# Reshaping a minibinder's interface with a DUF2203 protein

The binder covers a mixed surface on a bacterial DUF2203 domain-containing protein, where nonpolar patches and charged side chains run from a helical face onto neighboring strands and loops.

Target: MPIEHPAPRIFTLDEALSVFPRVTALTDHAVSAAAVVEAQLVAVKESAERRKELEAEYADVVRGWAQDVMRLGCEVKGLWLVDFDNGEGYYCWRYPEERLEYFHDYASGFTGRTKIA

Starting minibinder, 71 residues: MAFTEAEIEAALKFFTEDEKAQFEENKEEFLELISEVANNIAFKAWFQIFAKGPAGLSEFKEELEFIAAQQ

This is the structural model for those sequences.
């Protein structure tokens, strides 16, 4: 990332749920754009230069997505994975999950997340 | 392009000494996961964008597992 990461925003659950539709819209757009590039990559048979260009385009889509999501105050921890810091841990979402319904503390990571009860 | 030992070594430079030790303790598992996704475009993009320092070893492993499961 060429831009210094700003301090993360602290979200209540209500604030995270309020922002969540924008996160899903940005992610749906980026996933669709990435899928177009991937389809072009599958179709390229003979050109190493063209494959390299398409790989760079894919990376640019992902980078742009990460920047857009971080501008909303979220953190990006992996591909299509978005965390909302609440001061005690993260409300956690990863495409294509339909809802923001998982939480993990700062130490546990994605695989240690549990449903918000 | 195949994901090489040199690229693995470059990524390891950003881990703590404890994380490097954990990688070595579990090296066969990590190399198997890496080999599963080495040519995956999503992994290549992720590695290019994130491998330079924000993620620790556990986040690296989680990403490998996620991408492998999507294939």
């Amino acid at each position: 990332m060429p831009i210094e990461h700003p301090a993360p925003r602290i979200f209540t659950l209500d604030e995270a749920l309020s922002v969540f539709p924008r996160v899903t819209a940005l992610t749906d757009h980026a996933v669709s754009a990435a899928a177009v590039v991937e389809a072009q990559l599958v179709a390229v048979k003979e050109s190493a230069e063209r494959r390299k260009e398409l790989e760079a385009e894919y990376a640019d889509v992902v980078r742009g997505w990460a920047q857009d999501v971080m501008r909303l105050g979220c953190e990006v921890k992996g591909l299509w994975l978005v965390d909302f810091d609440n001061g005690e841990g993260y409300y956690c979402w990863r495409y294509p999950e339909e809802r923001l319904e998982y939480f993990h503390d700062y130490a546990s990571g994605f695989t240690g997340r549990t449903k918000i009860a | 392009m195949a994901f090489t030992e040199a690229e693995i070594e470059a990524a390891l430079k950003f881990f703590t000494e404890d994380e490097k030790a954990q990688f070595e303790e579990n090296k066969e598992e990590f190399l198997e996961l890496i080999s599963e996704v080495a040519n995956n475009i999503a992994f290549k993009a992720w590695f290019q964008i994130f491998a330079k320092g924000p993620a620790g070893l556990s986040e690296f492993k989680e990403e490998l597992e996620f991408i492998a499961a999507q294939q």

The binder's third helix lies along target Glu55, Tyr58, Ala59 and Val62, while its fourth reaches target Leu79, Arg94 and Phe110. Each variant is built on and compared with the template, the best design so far. All structures and effects on binding are computed, not measured.

## 1. Ile41→Ser/Glu63→Tyr

Ile41→Ser/Glu63→Tyr is predicted to be severely damaging. In the template, Ile41 rests against target Glu38, Leu41, Glu55 and Tyr58, while binder Glu63 forms a salt bridge with target Arg94 and a hydrogen bond to the Leu79 backbone. The variant cannot be placed reliably, but serine offers little nonpolar surface and tyrosine lacks the charge.

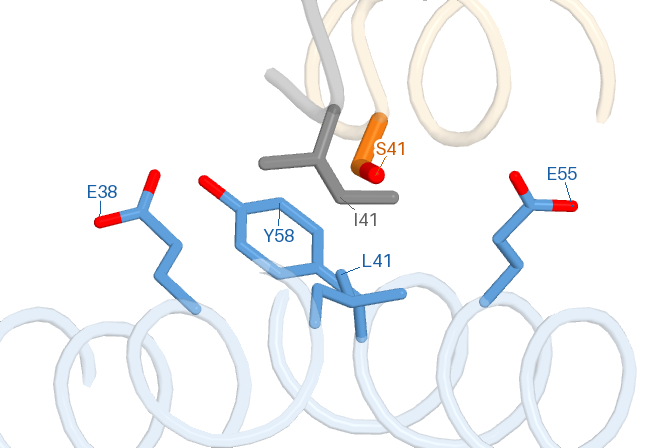
Ile41→Ser, with the old side chain gray, the new one orange, and target Glu38, Leu41, Glu55 and Tyr58 blue. Each close-up shows one of several predicted models, with close polar atoms joined by dashes; only those that persist from model to model count as bonds in the text.

## 2. Pro54→Met/Glu63→Gln

Pro54→Met/Glu63→Gln is computed to be strongly favorable and becomes the template. Binder loop residue Pro54 has no stable partner, whereas the longer methionine reaches target His5 and Met70. Gln63 gives up the salt bridge to target Arg94 but keeps the backbone hydrogen bond to Leu79 and now packs against that residue too. Added packing may explain the gain, though neither swap can be credited alone.

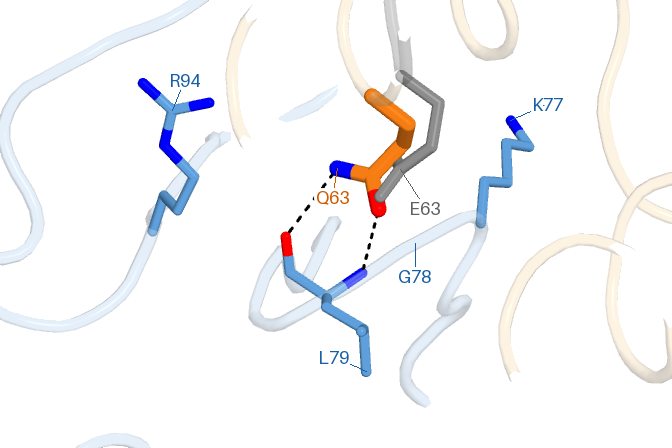
Glu63→Gln beside target Lys77, Gly78, Leu79 and Arg94.

## 3. Met54→Trp/Phe66→Asp

Together, Met54→Trp/Phe66→Asp are predicted to be very harmful. Tryptophan keeps target His5 but exchanges Met70 for Ile3. On the binder's fourth helix, Phe66 lies against target Leu79 and Arg94, and aspartate replaces that packing with a salt bridge to Arg94. An exposed charge pair may be poor compensation for an aromatic ring, although the bulky tryptophan could also contribute.

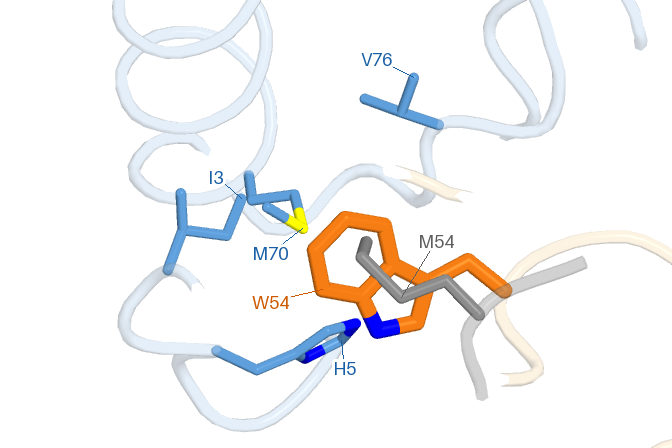
Met54→Trp with target Ile3, His5, Met70 and Val76.

## 4. Phe66→Leu

On its own, Phe66→Leu is computed to be strongly unfavorable. Leucine touches target Phe110 instead of Leu79 and Arg94. Since it is still hydrophobic, the position probably needs phenylalanine's reach or flat face, a shape well suited to lying alongside arginine.

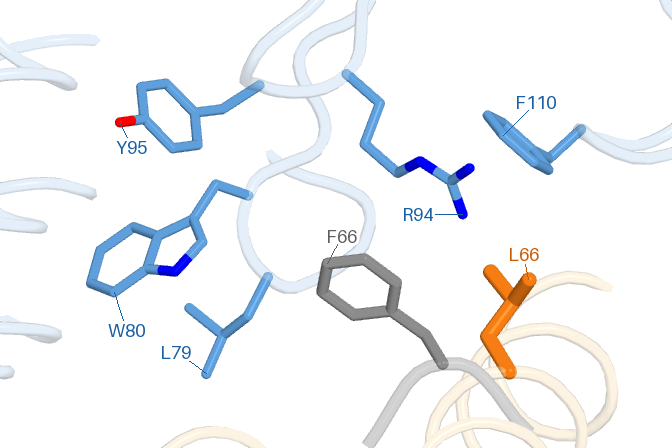
Phe66→Leu among target Leu79, Trp80, Arg94, Tyr95 and Phe110.

## 5. Ile49→Trp/Phe50→Met

The third-helix pair Ile49→Trp/Phe50→Met is predicted to be highly damaging. Ile49 sits among target Ile3, Ala59, Val62 and Arg63, but tryptophan meets Ala66 and Met70 instead. Phe50 spans target Val62, Ala66 and the Val76 to Gly78 strand, while methionine holds no lasting contact. Excess bulk at one site and a missing ring at the other are both plausible causes.

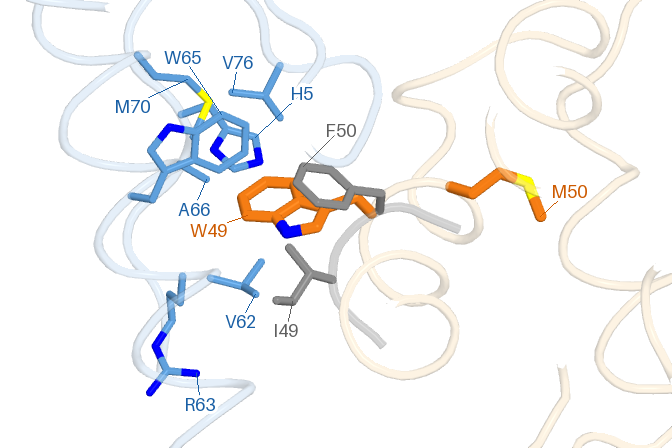
Ile49→Trp/Phe50→Met near target Val62, Arg63, Ala66, Met70 and Val76.

## 6. Ala42→Ser/Glu59→Arg

Ala42→Ser/Glu59→Arg is computed to be very unfavorable, and no dependable pose emerges. In the template, Ala42 on the third helix touches target Tyr58, and Glu59 on the fourth lies against target Lys77. Arginine could repel that lysine, and serine brings a hydroxyl to a nonpolar contact.

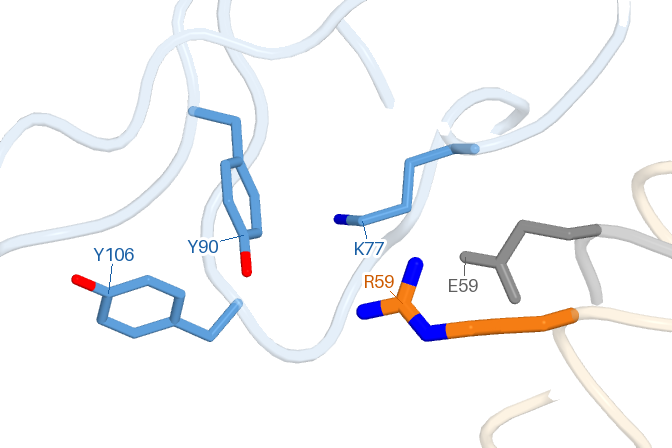
Glu59→Arg with target Lys77, Tyr90 and Tyr106.

## 7. Met1→Ser/Ile41→Val

Met1→Ser/Ile41→Val is predicted to be helpful, so both swaps are carried forward. The binder's first residue has no persistent target contact in either form. Valine, one carbon smaller than isoleucine, keeps target Leu41, Glu55 and Tyr58 while letting go of Glu38. It may fit this patch more comfortably, but its effect is not separated from the terminal swap.

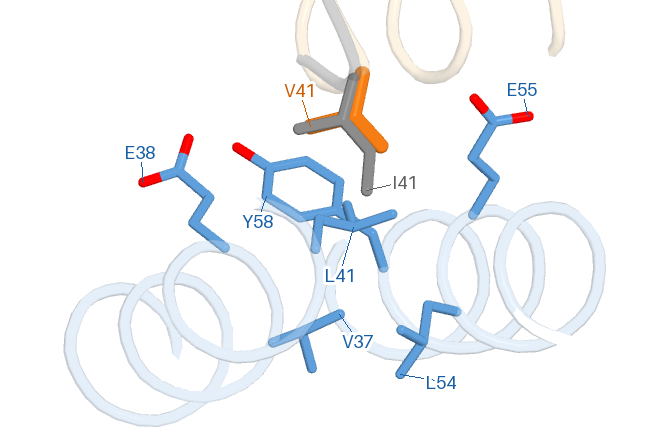
Ile41→Val facing target Glu38, Leu41, Glu55 and Tyr58.

## 8. Ile49→Leu/Glu59→Asp

The Ile49→Leu/Glu59→Asp variant is predicted to be markedly harmful. Leucine retains target Val62 and Arg63 but loses Ile3 and Ala59. Binder Glu59, although near the like charge of target Asp83, leans on Lys77 and hydrogen-bonds to the Phe110 backbone. Aspartate bonds to target Thr111 instead, and the binder shifts. Its shorter reach may matter even with the charge preserved.

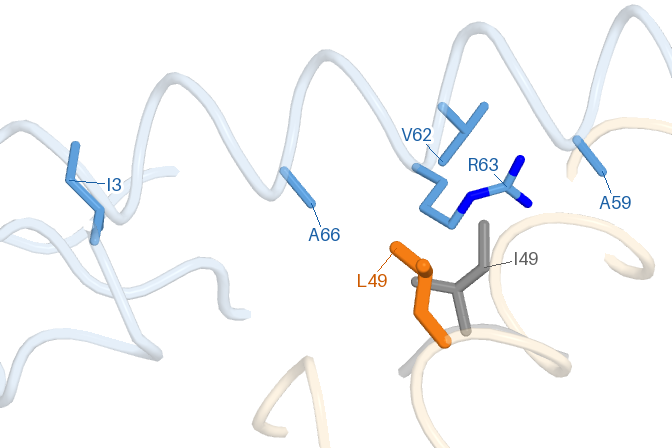
Ile49→Leu amid target Ile3, Ala59, Val62, Arg63 and Ala66.

## 9. Phe50→Gly/Glu59→Ser

Phe50→Gly/Glu59→Ser is computed to be deeply unfavorable. Glycine loses the ring's contacts across the target's helix and strand, and it can also destabilize the binder's own helix. Serine only grazes target Lys77 and lacks the backbone bond to Phe110. Either loss could account for the drop.

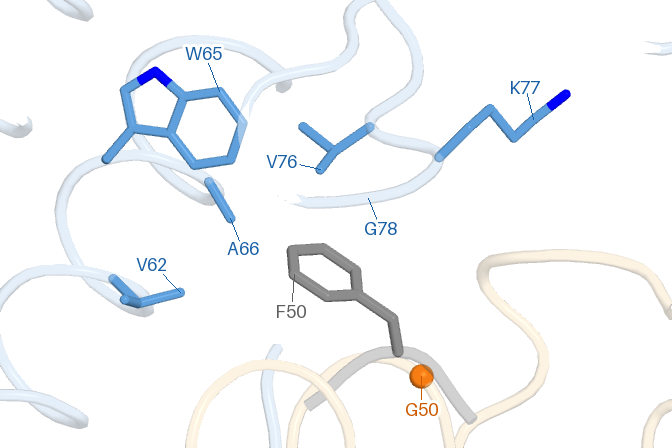
Phe50→Gly opposite target Val62, Trp65, Ala66, Val76, Lys77 and Gly78.

## 10. Val41→Ile/Ile49→Leu

In combination, Val41→Ile/Ile49→Leu are predicted to be severely damaging. The restored isoleucine regains target Glu38, while leucine trades target Ala59 and Arg63 for Ala66. Elsewhere, binder Ala42 loses target Tyr58 and binder Phe50 loses target Val62. Small changes of shape at two sites may together alter how the third helix settles.

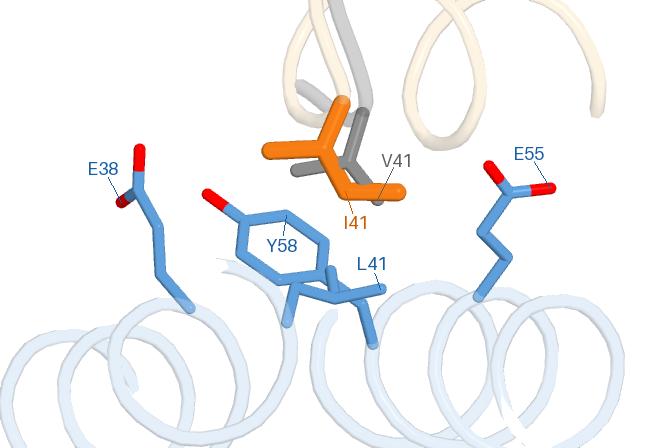
Val41→Ile against target Glu38, Leu41, Glu55 and Tyr58.

## 11. Val41→Asn/Glu59→Asp

Val41→Asn/Glu59→Asp is predicted to be very harmful. Asparagine gains a hydrogen bond to target Glu38 and stays against Leu41 and Tyr58, but leaves Glu55. Aspartate scarcely reaches target Lys77 and again misses the Phe110 backbone. A polar amide on a largely nonpolar patch and a shortened acid could each be costly.

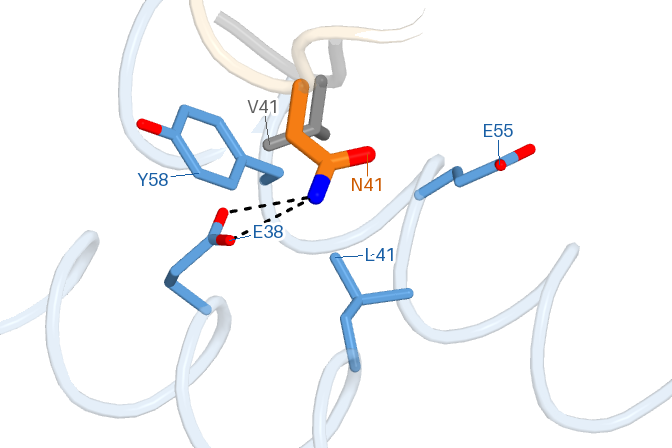
Val41→Asn next to target Glu38, Leu41, Glu55 and Tyr58.

## 12. Ile49→Arg/Glu59→Lys

The double swap Ile49→Arg/Glu59→Lys is computed to be strongly unfavorable. Its binding geometry is too uncertain to supply new contacts. Judging from the template, arginine brings charge to the packing around target Val62 and Arg63, while lysine faces target Lys77, so both risk repulsion.

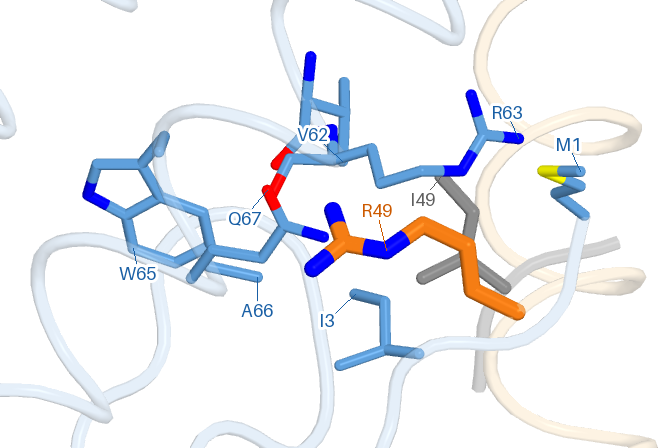
Ile49→Arg, overlaid on the template's pose, with target Ile3, Val62, Arg63 and Ala66.

## 13. Gln48→Val/Phe50→Arg

Gln48→Val/Phe50→Arg is predicted to be highly damaging. Binder position 48 is peripheral, with glutamine brushing target Ala59 and Arg63 and valine brushing only Arg63. Arginine at binder position 50 finds no stable partner in place of phenylalanine's broad packing, which makes it the likelier cause.

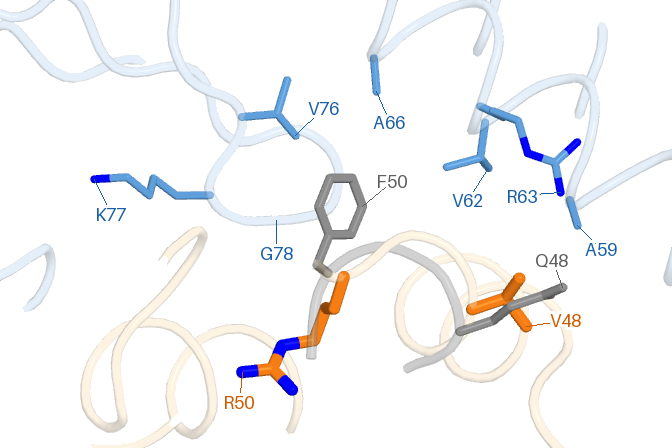
Gln48→Val/Phe50→Arg with target Ala59, Val62, Arg63, Ala66 and Val76.

## 14. Trp46→Phe

The third-helix swap Trp46→Phe is predicted to be advantageous and joins the template. Both rings rest on target Gly78, whose lack of a side chain lets them approach the strand closely. Phenylalanine cannot make tryptophan's hydrogen bond to the target Lys77 backbone. The smaller ring may sit more easily, but the contacts do not explain the gain.

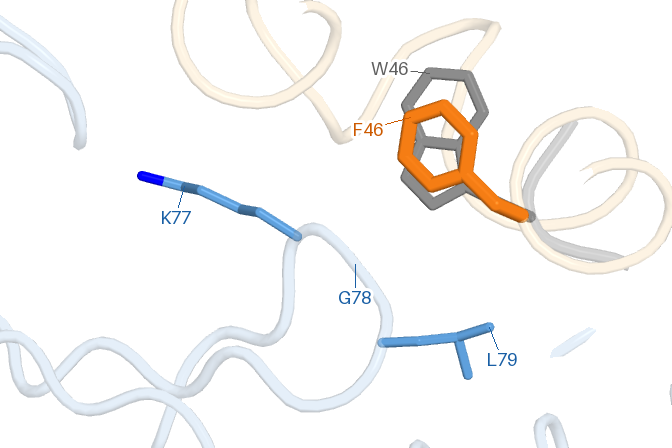
Trp46→Phe beside target Lys77, Gly78 and Leu79.

## 15. Lys52→Glu

In a binder loop, Lys52→Glu is computed to be very unfavorable. Lysine has no steady partner, whereas glutamate touches target Pro2 and Ile3 and hydrogen-bonds to the Ile3 backbone and His5. Meanwhile, binder Ile49 loses target Ile3, Ala59 and Arg63. Engaging the target's N-terminal segment this way seems to cost more valuable packing.

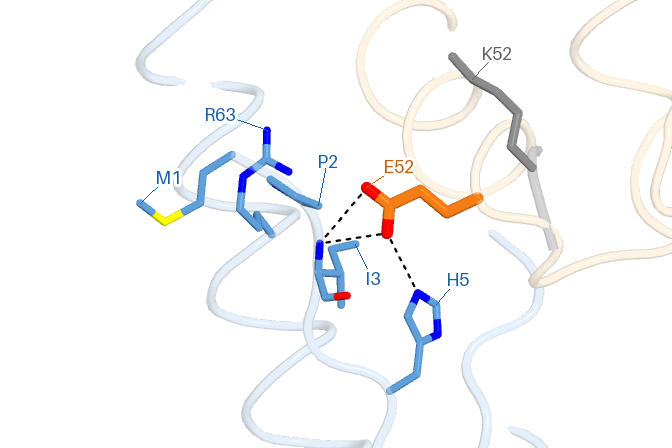
Lys52→Glu, with the old binder overlaid on the new pose, near target Pro2, Ile3, His5 and Arg63.

## 16. Ile49→Leu

Alone, Ile49→Leu is predicted to be tolerated, with essentially no change, and the template keeps isoleucine. Leucine holds target Ile3, Val62 and Arg63 but drops Ala59, while binder Phe50 picks up target Ile3 and Leu79. The losses in variants 8 and 10 may therefore stem from the partner swaps or the combinations, although their template still carried Trp46.

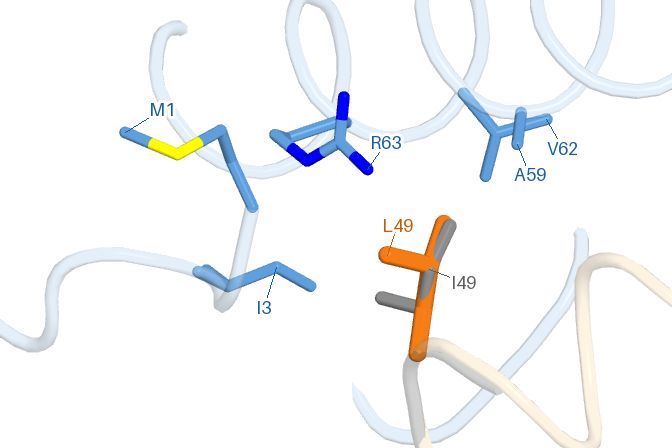
Ile49→Leu with target Ile3, Ala59, Val62 and Arg63.

## 17. Ala42→Arg/Lys52→Glu

Ala42→Arg/Lys52→Glu is predicted to be strongly harmful. Arginine replaces alanine's contact on target Tyr58 with a salt bridge to Glu38. Glu52 again engages the target's N-terminal segment, and binder Ile49 loses the same partners as in variant 15. The new charge pair does not rescue the glutamate swap, and its own effect is unresolved.

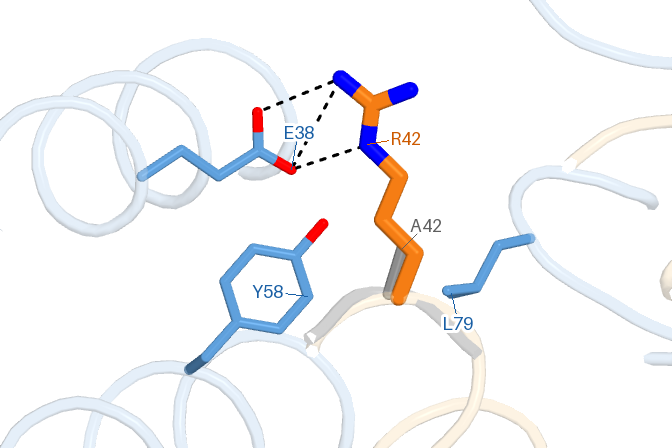
Ala42→Arg near target Glu38, Tyr58 and Leu79.

## 18. Lys44→Leu/Phe66→Arg

Lys44→Leu/Phe66→Arg is computed to be highly unfavorable and yields no trustworthy model of the complex. Leucine cannot reproduce the salt bridge from Lys44, on the binder's third helix, to target Glu55. Arginine replaces a ring resting on target Trp80 and Arg94 and could be repelled by the latter.

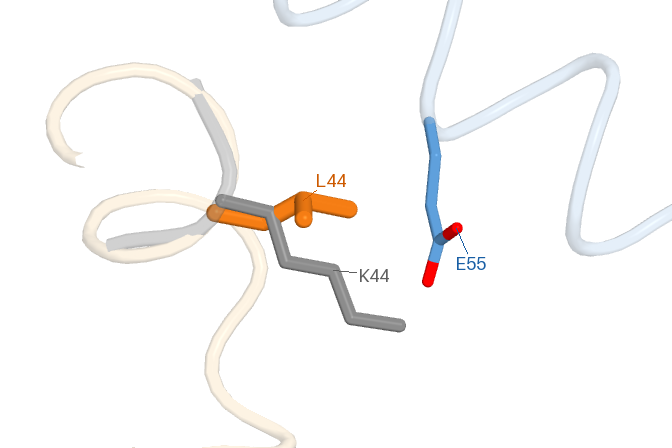
Lys44→Leu, overlaid on the template's pose, beside target Glu55.

## What this target wants from a binder

The best design is variant 14, carrying Met1→Ser/Ile41→Val/Trp46→Phe/Pro54→Met/Glu63→Gln. It is predicted to be far better than the start, with a confidently modelled interface.

Final sequence: SAFTEAEIEAALKFFTEDEKAQFEENKEEFLELISEVANNVAFKAFFQIFAKGMAGLSEFKEQLEFIAAQQ

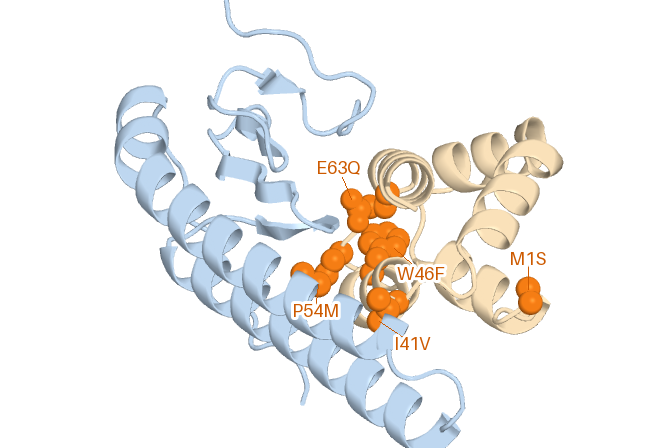
The final complex, with the target pale blue, the binder pale orange and side chains that differ from the start as orange spheres.

On the binder's third helix, the predictions favor compact nonpolar side chains: Val41, Ala42 and Ala45 around target Tyr58, and isoleucine or leucine at position 49 against target Val62. Binder Phe46 covers target Gly78, Phe50 bridges the target's helix and strand, and Lys44 pairs with target Glu55.

Further along the binder, they favor Met54 near target His5 together with Gln63 bonded to the target Leu79 backbone, and a phenylalanine at position 66 against target Trp80 and Arg94. Binder Glu59 appears to need its length to reach target Lys77 and the Phe110 backbone, though it is never swapped alone.

The predictions argue against removing the rings at binder positions 50 and 66 or placing glutamate at 52 and, less directly, against polar residues at 41 or positive charges facing target Arg63, Lys77 and Arg94. Overall, they favor preserving well-fitted packing over adding a hydrogen bond or salt bridge at its expense.